# A nanobody against a CHY-type domain-containing protein

The surface that the nanobody covered on this CHY-type domain-containing protein was largely helical. It offered aromatic rings, methionines and alanines, interspersed with glutamates and an arginine. All structures here were computed, and every statement about binding is a prediction drawn from a modelled interface rather than a measurement.

Target sequence: MTEKVIATEQIVGDGVCLRGQLVDEATRCSHYYSDVDVIAIKFRCCRTYYPCYKCHEELAGHEIQRWARAELEEAKTPVILCGQCHREWNFMEYAASPEMKCQHCGVQFNPKCSLHYDIYFDI

Starting nanobody: QLQLVESGGGLVQAGGSLRLSCTASGSVFIMGWFRQGPGKEREFVASIGWSTGSTYYVDSVKGRFTISRDNAKNTLYLQMNSLKSEDTAVYYCAALNLREGFGFNHWGKGTRVTVSS

Predicted starting complex, target first:
């Protein structure tokens, strides 16, 4: 894997817009490009997927607004994008995986993503 | 440290009912039930958002199981009706606390449910 940026915007899955310093088609970015960095987060402020908060800081042109707890409890709003299969998941669906794996394709998500969750979510 | 204590497991005949309880010692965001059957991986059963009461179920239990909570007692429930032999498992109470990581990161010791045919 490489940190070389190939695009700053992609359309993936069923027309899902992804922005970032993208290094492949699996949601990896120049900041996080390990085998398990296959997740993107929808930002509440712009309703757009980015691989990480650093990509948002560099490209979005506005400050992060966090998701409220009640919003995450609602089952209809997707907030997680799997980098491997490009399916979207709401927070309750994503949290149901006991091993941090995509429920559709089985890819392992980076467990260290949780170290930055207070940036995305109002916890 | 958040502690989760389950109760209510036991032996029941197919078609019967059981109610599981789980008391949490502190604040929670989302609580849920998982189960692990003989020779199987642990699987999600149901979850509930603590503030709104929004629920989510795995398809195999929809219409048969009901998750609920009592915020005043800080207690999670699972009402299991129309039990089948494939529901036999150790049932685990779990809690998600985003401040301590992602996913369900607090677990009870489990309570065994056996459904005889």
């Amino acid at each position: 894997m490489t940190e070389k940026v190939i695009a700053t915007e992609q359309i993936v899955g069923d027309g899902v817009c992804l922005r970032g310093q993208l290094v492949d088609e699996a949601t990896r970015c120049s900041h996080y490009y390990s085998d398990v960095d296959v997740i993107a987060i929808k930002f509440r402020c712009c309703r757009t997927y980015y691989p990480c908060y650093k990509c948002h800081e560099e490209l979005a042109g506005h400050e992060i607004q966090r998701w409220a707890r009640a919003e995450l409890e609602e089952a209809k709003t997707p907030v997680i994008l799997c980098g491997q299969c490009h399916r979207e998941w709401n927070f309750m669906e994503y949290a149901a995986s006991p091993e941090m794996k995509c429920q559709h394709c089985g890819v392992q998500f980076n467990p260290k993503c949780s170290l930055h969750y207070d940036i995305y979510f109002d916890i | 440290q958040l502690q989760l204590v389950e109760s209510g497991g036991g032996l029941v005949q197919a078609g019967g009912s059981l109610r599981l309880s789980c008391t949490a010692s502190g604040s929670v965001f989302i609580m849920g039930w998982f189960r692990q059957g003989p020779g199987k991986e642990r699987e999600f059963v149901a979850s509930i958002g603590w503030s709104t009461g929004s629920t989510y179920y795995v398809d195999s239990v929809k219409g048969r199981f009901t998750i609920s909570r009592d915020n005043a007692k800080n207690t999670l429930y699972l009402q299991m009706n129309s039990l089948k032999s494939e529901d036999t498992a150790v049932y685990y109470c779990a809690a998600l606390n985003l401040r301590e990581g992602f996913g369900f990161n607090h677990w009870g010791k489990g309570t065994r449910v056996t459904v005889s045919s």

Residues are numbered sequentially along each chain, without an antibody numbering scheme. Each step altered the best design so far, called the reference, and was judged against it.

Step 1. G103H placed a histidine where the binder's glycine had made no lasting contact with the target. The change was predicted to stabilize the complex and was carried forward. His103 lay against target Met100, which binder Phe102 left as it gained target Phe121, and binder Tyr56 added target Met92 and Ala96. The new ring probably filled space that glycine had left empty.

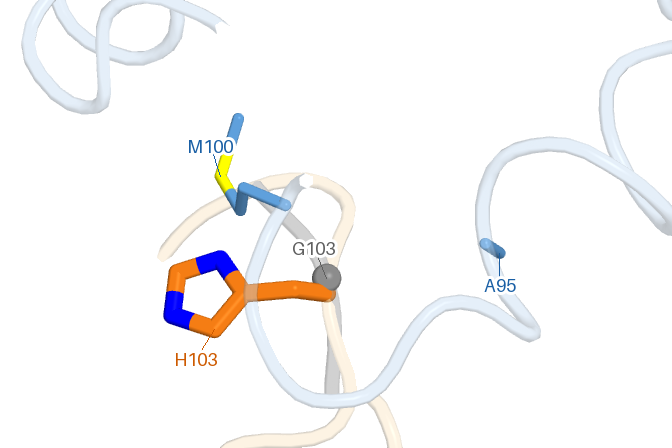
G103H near target Ala95 and Met100, with the old side chain in gray, the new one in orange and target residues in blue. Each close-up shows one of several predicted models, with close polar atoms joined by dashes; the text counts only contacts that most of the models share.

Step 2. I30L moved the branch point of a binder side chain that rested on target Phe91 and Met92. Predicted binding was essentially unchanged, and the reference kept Ile30. Leucine held Met92 but let go of Phe91, which suggested that the latter contact was dispensable at this position.

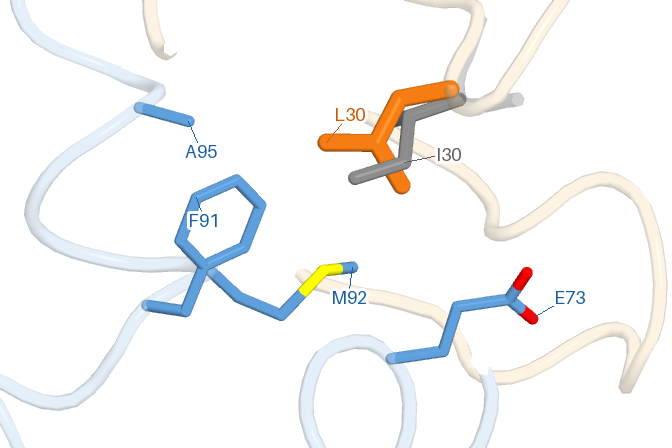
I30L beside target Glu73, Phe91, Met92 and Ala95.

Step 3. F102W enlarged a ring in the binder's third hypervariable loop that sat among target Phe91, Tyr94, Tyr117 and Phe121. It was predicted to strengthen binding, and the variant became the reference. Trp102 kept those partners and also reached target Ile41, Ile80, Cys113, Ser114 and Tyr120, while binder Leu98 met target Phe121 and binder Arg99 met target Tyr117. The indole appeared to suit this largely nonpolar pocket, although its longer reach was not necessarily the cause.

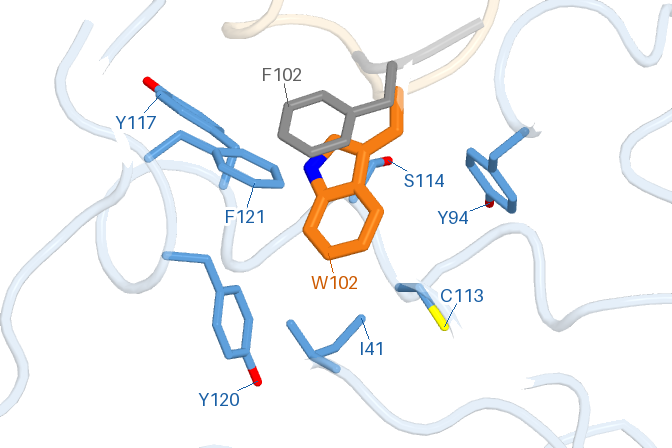
F102W among target Ile41, Tyr94, Cys113, Ser114, Tyr117, Tyr120 and Phe121.

Step 4. W102M put a flexible thioether in place of the indole that spanned this pocket. The change was predicted to leave binding about as it was, so Trp102 stayed. Met102 touched only the target aromatics that phenylalanine had touched, and binder Arg99 lost target Tyr117. The contacts did not explain why methionine matched tryptophan; perhaps a pliable chain fitted the pocket more comfortably than a phenyl ring.

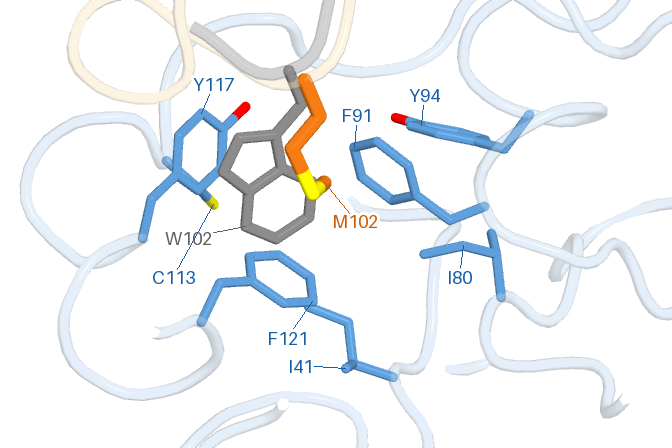
W102M among target Ile41, Ile80, Phe91, Tyr94, Cys113, Tyr117 and Phe121.

Step 5. H103M replaced the binder histidine that lay against target Met100. This was predicted to impair binding and was set aside. Methionine still reached Met100, but binder Leu96 lost target Phe91, and binder Leu98 lost both Phe91 and Phe121. The histidine may therefore have helped to position the rest of its loop.

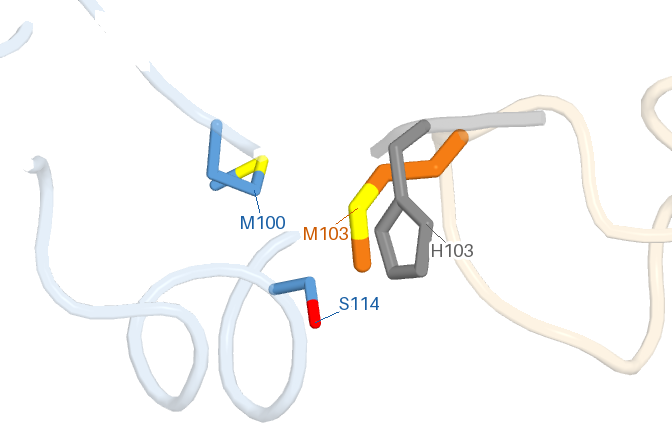
H103M with target Met100 and Ser114.

Step 6. F104L exchanged the binder ring resting on target Ala95 for a branched aliphatic group. It was predicted to destabilize the complex severely, and Phe104 was retained. Leu104 touched target Ala96 and formed a main-chain hydrogen bond with Ala95, but the nanobody shifted, and its Tyr56 left target Glu93 and Ala96 for Ala75. This particular rearrangement may have cost more than the new bond returned.

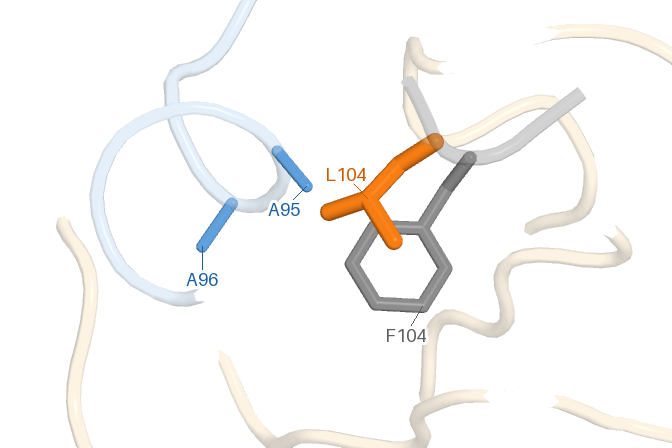
F104L next to target Ala95 and Ala96.

Step 7. F104V put a still smaller side chain in place of the same ring over target Ala95. No appreciable change in binding was predicted, and the reference stood. Val104 had no persistent partner, and the nanobody again shifted: its Phe29 gained target Ile123, its Ile30 traded target Phe91 for Glu73, and its Phe34 replaced Phe44 on target Ala96. These contacts may have compensated, but they did not clearly explain why valine was tolerated when leucine was not.

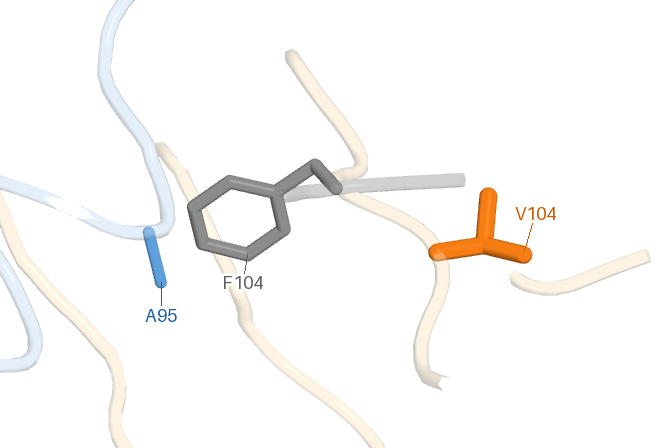
F104V next to target Ala95.

Step 8. G49S added a small polar side chain to a binder glycine that only grazed target Glu73 and Met92. The change was predicted to weaken binding greatly and was dropped. The variant could not be placed reliably on the target, so no new contacts could be read. Possibly there was no room for a side chain, or the backbone needed glycine's conformational freedom.

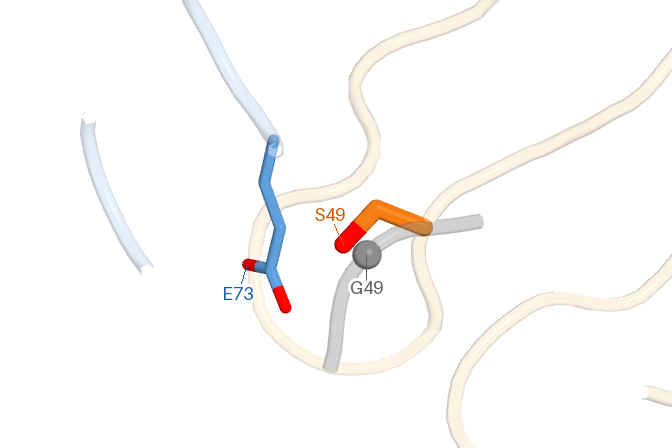
G49S near target Glu73.

Step 9. I30L was tried on the reference that now carried Trp102, with binder Ile30 still touching target Phe91 and Met92. Here it was predicted to improve binding, and it was adopted. Leu30 again kept only Met92, and binder Leu96 also lost Phe91, so the contacts did not account for the gain. The contrast with step 2 suggested that the effect depended on the residue at binder position 102, which also bordered Phe91.

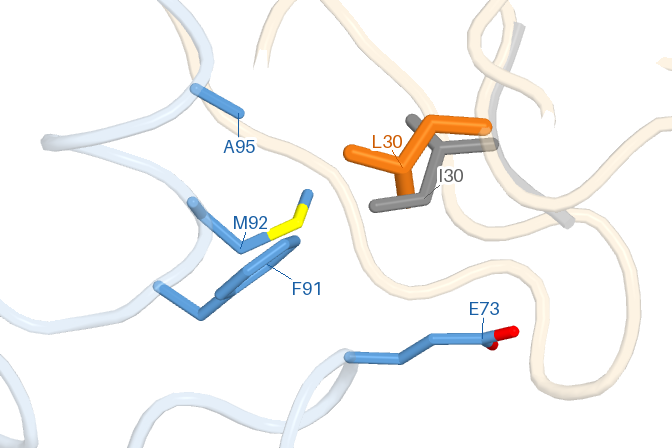
I30L with target Glu73, Phe91, Met92 and Ala95.

Step 10. F29L, T52S and Y56L shortened three binder side chains together. Phe29 had lain against target Arg69, Leu72, Glu73 and Phe91; Thr52 had touched target Ala70 and hydrogen-bonded to Glu73; Tyr56 had covered target Met92, Glu93 and Ala96. The set was predicted to weaken binding and was not kept. Leu29 lost Leu72, Ser52 lost Ala70 while keeping its hydrogen bonds, and Leu56 lost Ala96. Thinner nonpolar packing plausibly outweighed contacts gained elsewhere, though no single change could be blamed.

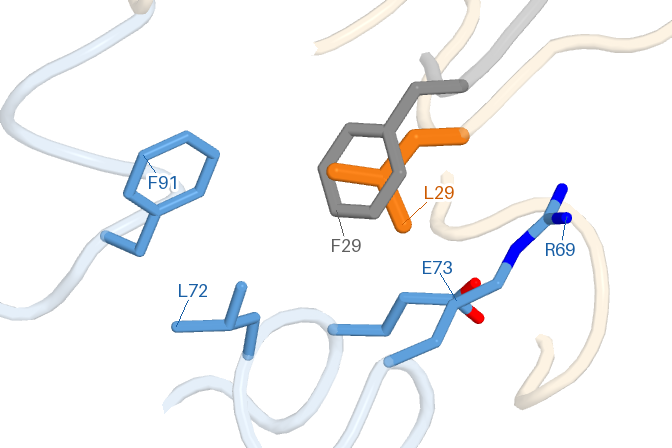
F29L among target Arg69, Leu72, Glu73 and Phe91.

Step 11. S51L, Y56F and E100L made three binder positions less polar. Ser51 had hydrogen-bonded to target Glu73, Tyr56 had covered target Met92, Glu93 and Ala96, and Glu100 had only brushed target Ser114. Together they were predicted to stabilize the complex, and all entered the reference. Leu51 kept the backbone bond to Glu73 and exchanged the side-chain bond for contact with target Arg69 and Ala70. Phe56 kept tyrosine's partners, and Leu100 remained peripheral. Added nonpolar contact or the removal of a negative charge may have helped, but the contributions were not separated.

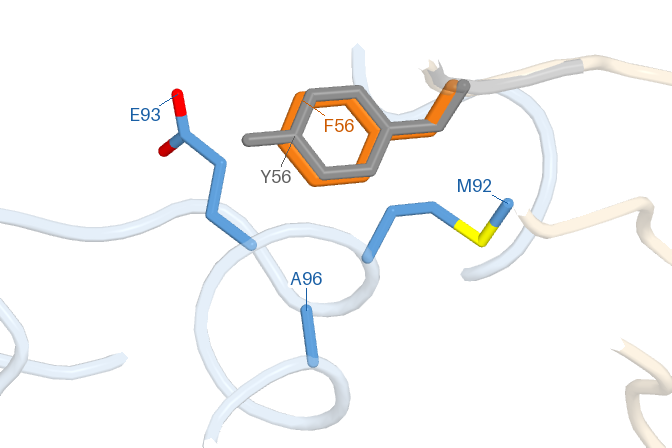
Y56F over target Met92, Glu93 and Ala96.

Step 12. F104M substituted an unbranched chain for the binder ring on target Ala95. The variant was predicted to bind less well, leaving the reference unchanged. Met104 made a main-chain hydrogen bond to Ala95, while binder Phe34 lost target Pro98 and binder Phe56 lost target Glu93 and Ala96. As with leucine, that bond came with losses at position 56, hinting that it drew the nanobody into a less favorable seat.

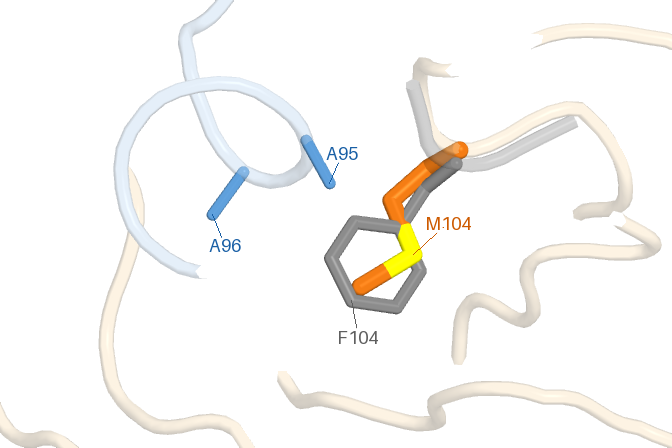
F104M beside target Ala95 and Ala96.

Step 13. F29W, G49R and S54N enlarged three binder residues. Phe29 had contacted target Arg69, Leu72 and Phe91, whereas Gly49 and Ser54 had made only glancing contact around target Glu73 and Met92. The combination was predicted to impair binding severely and was discarded. No dependable arrangement of the complex emerged. Step 8 made Arg49 a likely suspect, without clearing the other changes.

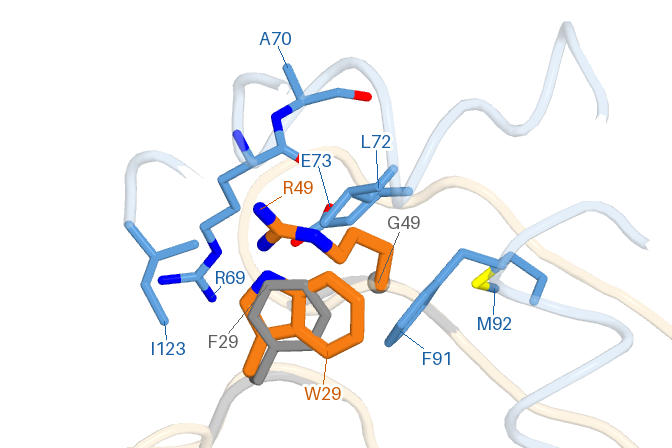
F29W and G49R overlaid on the earlier design's pose, near target Arg69, Leu72, Glu73, Phe91 and Met92.

Step 14. F29Y, L51D and H103I altered all three hypervariable loops of the binder. Phe29 had the same partners as before, and Leu51 lay on target Arg69 and Ala70. His103 by now hydrogen-bonded to the backbone of target Tyr94 and touched that residue, Ala95, Ser97 and Met100. These changes were predicted to destabilize the complex greatly, and none was kept. The modelled placement was too uncertain to yield contacts. Isoleucine could not supply histidine's hydrogen bond, and aspartate may have been repelled by target Glu73, but both explanations remained conjecture.

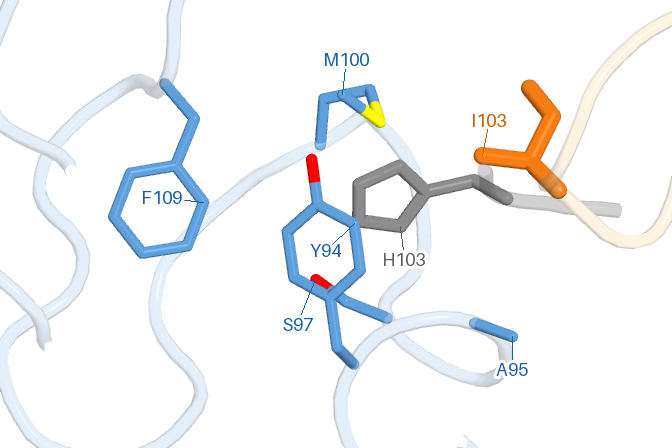
H103I among target Tyr94, Ala95, Ser97, Met100 and Phe109.

Step 15. N97D introduced a negative charge at a binder position with no regular target partner. It was predicted neither to strengthen nor to weaken binding appreciably, and Asn97 remained. Aspartate likewise found no partner. Binder Arg99 lost its hydrogen bond to target Tyr117, which suggested that this bond contributed little.

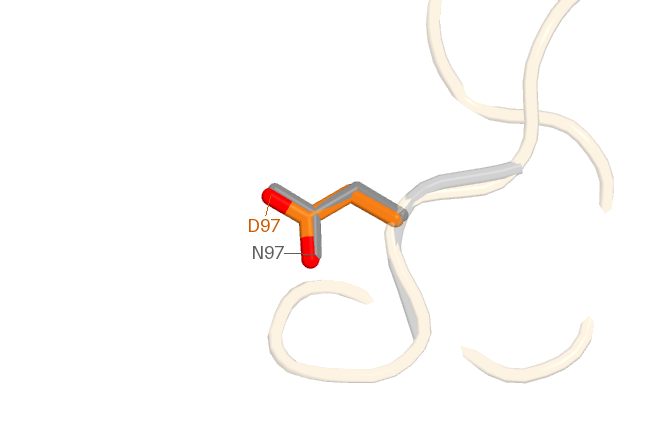
N97D, with no target residue close enough to be drawn.

Step 16. L51S, R99P and L100E restored two starting residues and put a proline in the binder's third loop. Leu51 had rested on target Arg69 and Ala70, Arg99 had lain against and hydrogen-bonded to target Tyr117, and Leu100 had skimmed target Ser114. The set was predicted to weaken binding sharply and was rejected. Ser51 regained its side-chain bond to target Glu73 but lacked leucine's packing, Pro99 scarcely reached target Ile123, and Glu100 had no stable contact. Binder Leu98 lost target Phe91 and Phe121, and binder Val28 lost its backbone bond to Arg69. Proline may have distorted the loop, compounding the reversions.

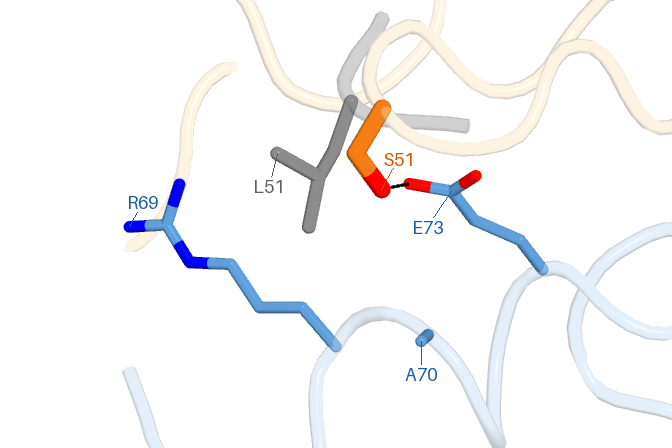
L51S near target Arg69, Ala70 and Glu73.

Step 17. G49K placed a long cationic chain at the binder glycine that lightly touched target Glu73 and Met92. It was predicted to impair binding greatly, and glycine was retained. No trustworthy binding geometry was found, despite the prospect of a salt bridge to Glu73. Since serine had also fared badly, the likelier problem was the presence of a side chain rather than its charge.

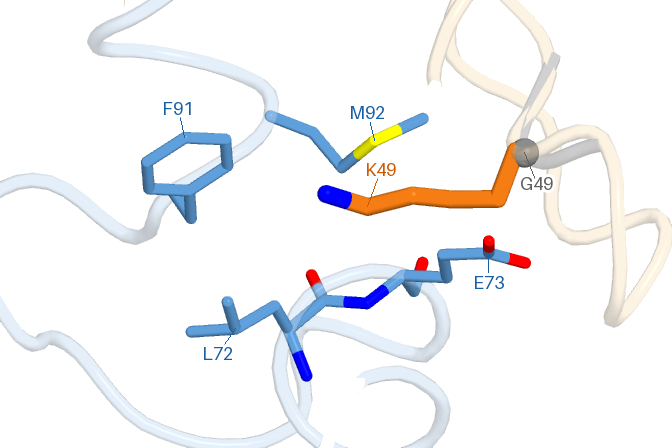
G49K overlaid on the earlier design's pose, near target Leu72, Glu73, Phe91 and Met92.

The best design was the reference established in step 11, carrying I30L, S51L, Y56F, E100L, F102W and G103H. It was predicted to bind far better than the starting nanobody, and its interface was modelled with confidence.

Final nanobody: QLQLVESGGGLVQAGGSLRLSCTASGSVFLMGWFRQGPGKEREFVASIGWLTGSTFYVDSVKGRFTISRDNAKNTLYLQMNSLKSEDTAVYYCAALNLRLGWHFNHWGKGTRVTVSS

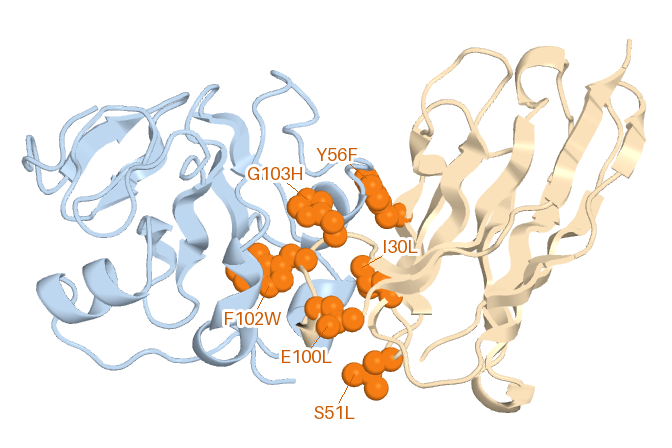
The whole final complex, with the target in pale blue, the binder in pale orange and side chains that differ from the start as orange spheres.

For this target, the predictions favored a broad nonpolar face with a few hydrogen bonds. Binder position 102 was best served by tryptophan, or about equally by methionine, in the pocket lined by target Phe91, Tyr94, Tyr117 and Phe121, with binder Leu98 alongside. Histidine suited position 103, where it could both touch target Met100 and bond to the backbone of target Tyr94.

Elsewhere the favored design set binder Phe29 against target Arg69, Leu72 and Phe91, and placed Leu30 and an aromatic ring at 56 on target Met92. Binder Leu51 and Thr52 combined packing on target Ala70 with hydrogen bonds to target Glu73. The preferences at 29, 51, 52 and 56 rested on combined changes, and that at 30 depended on context.

The predictions argued most clearly against replacing binder Gly49. They also disfavored methionine at 103, leucine or methionine at 104 (where phenylalanine and valine served about equally), and the combinations that shortened the contact residues or brought proline into the third loop.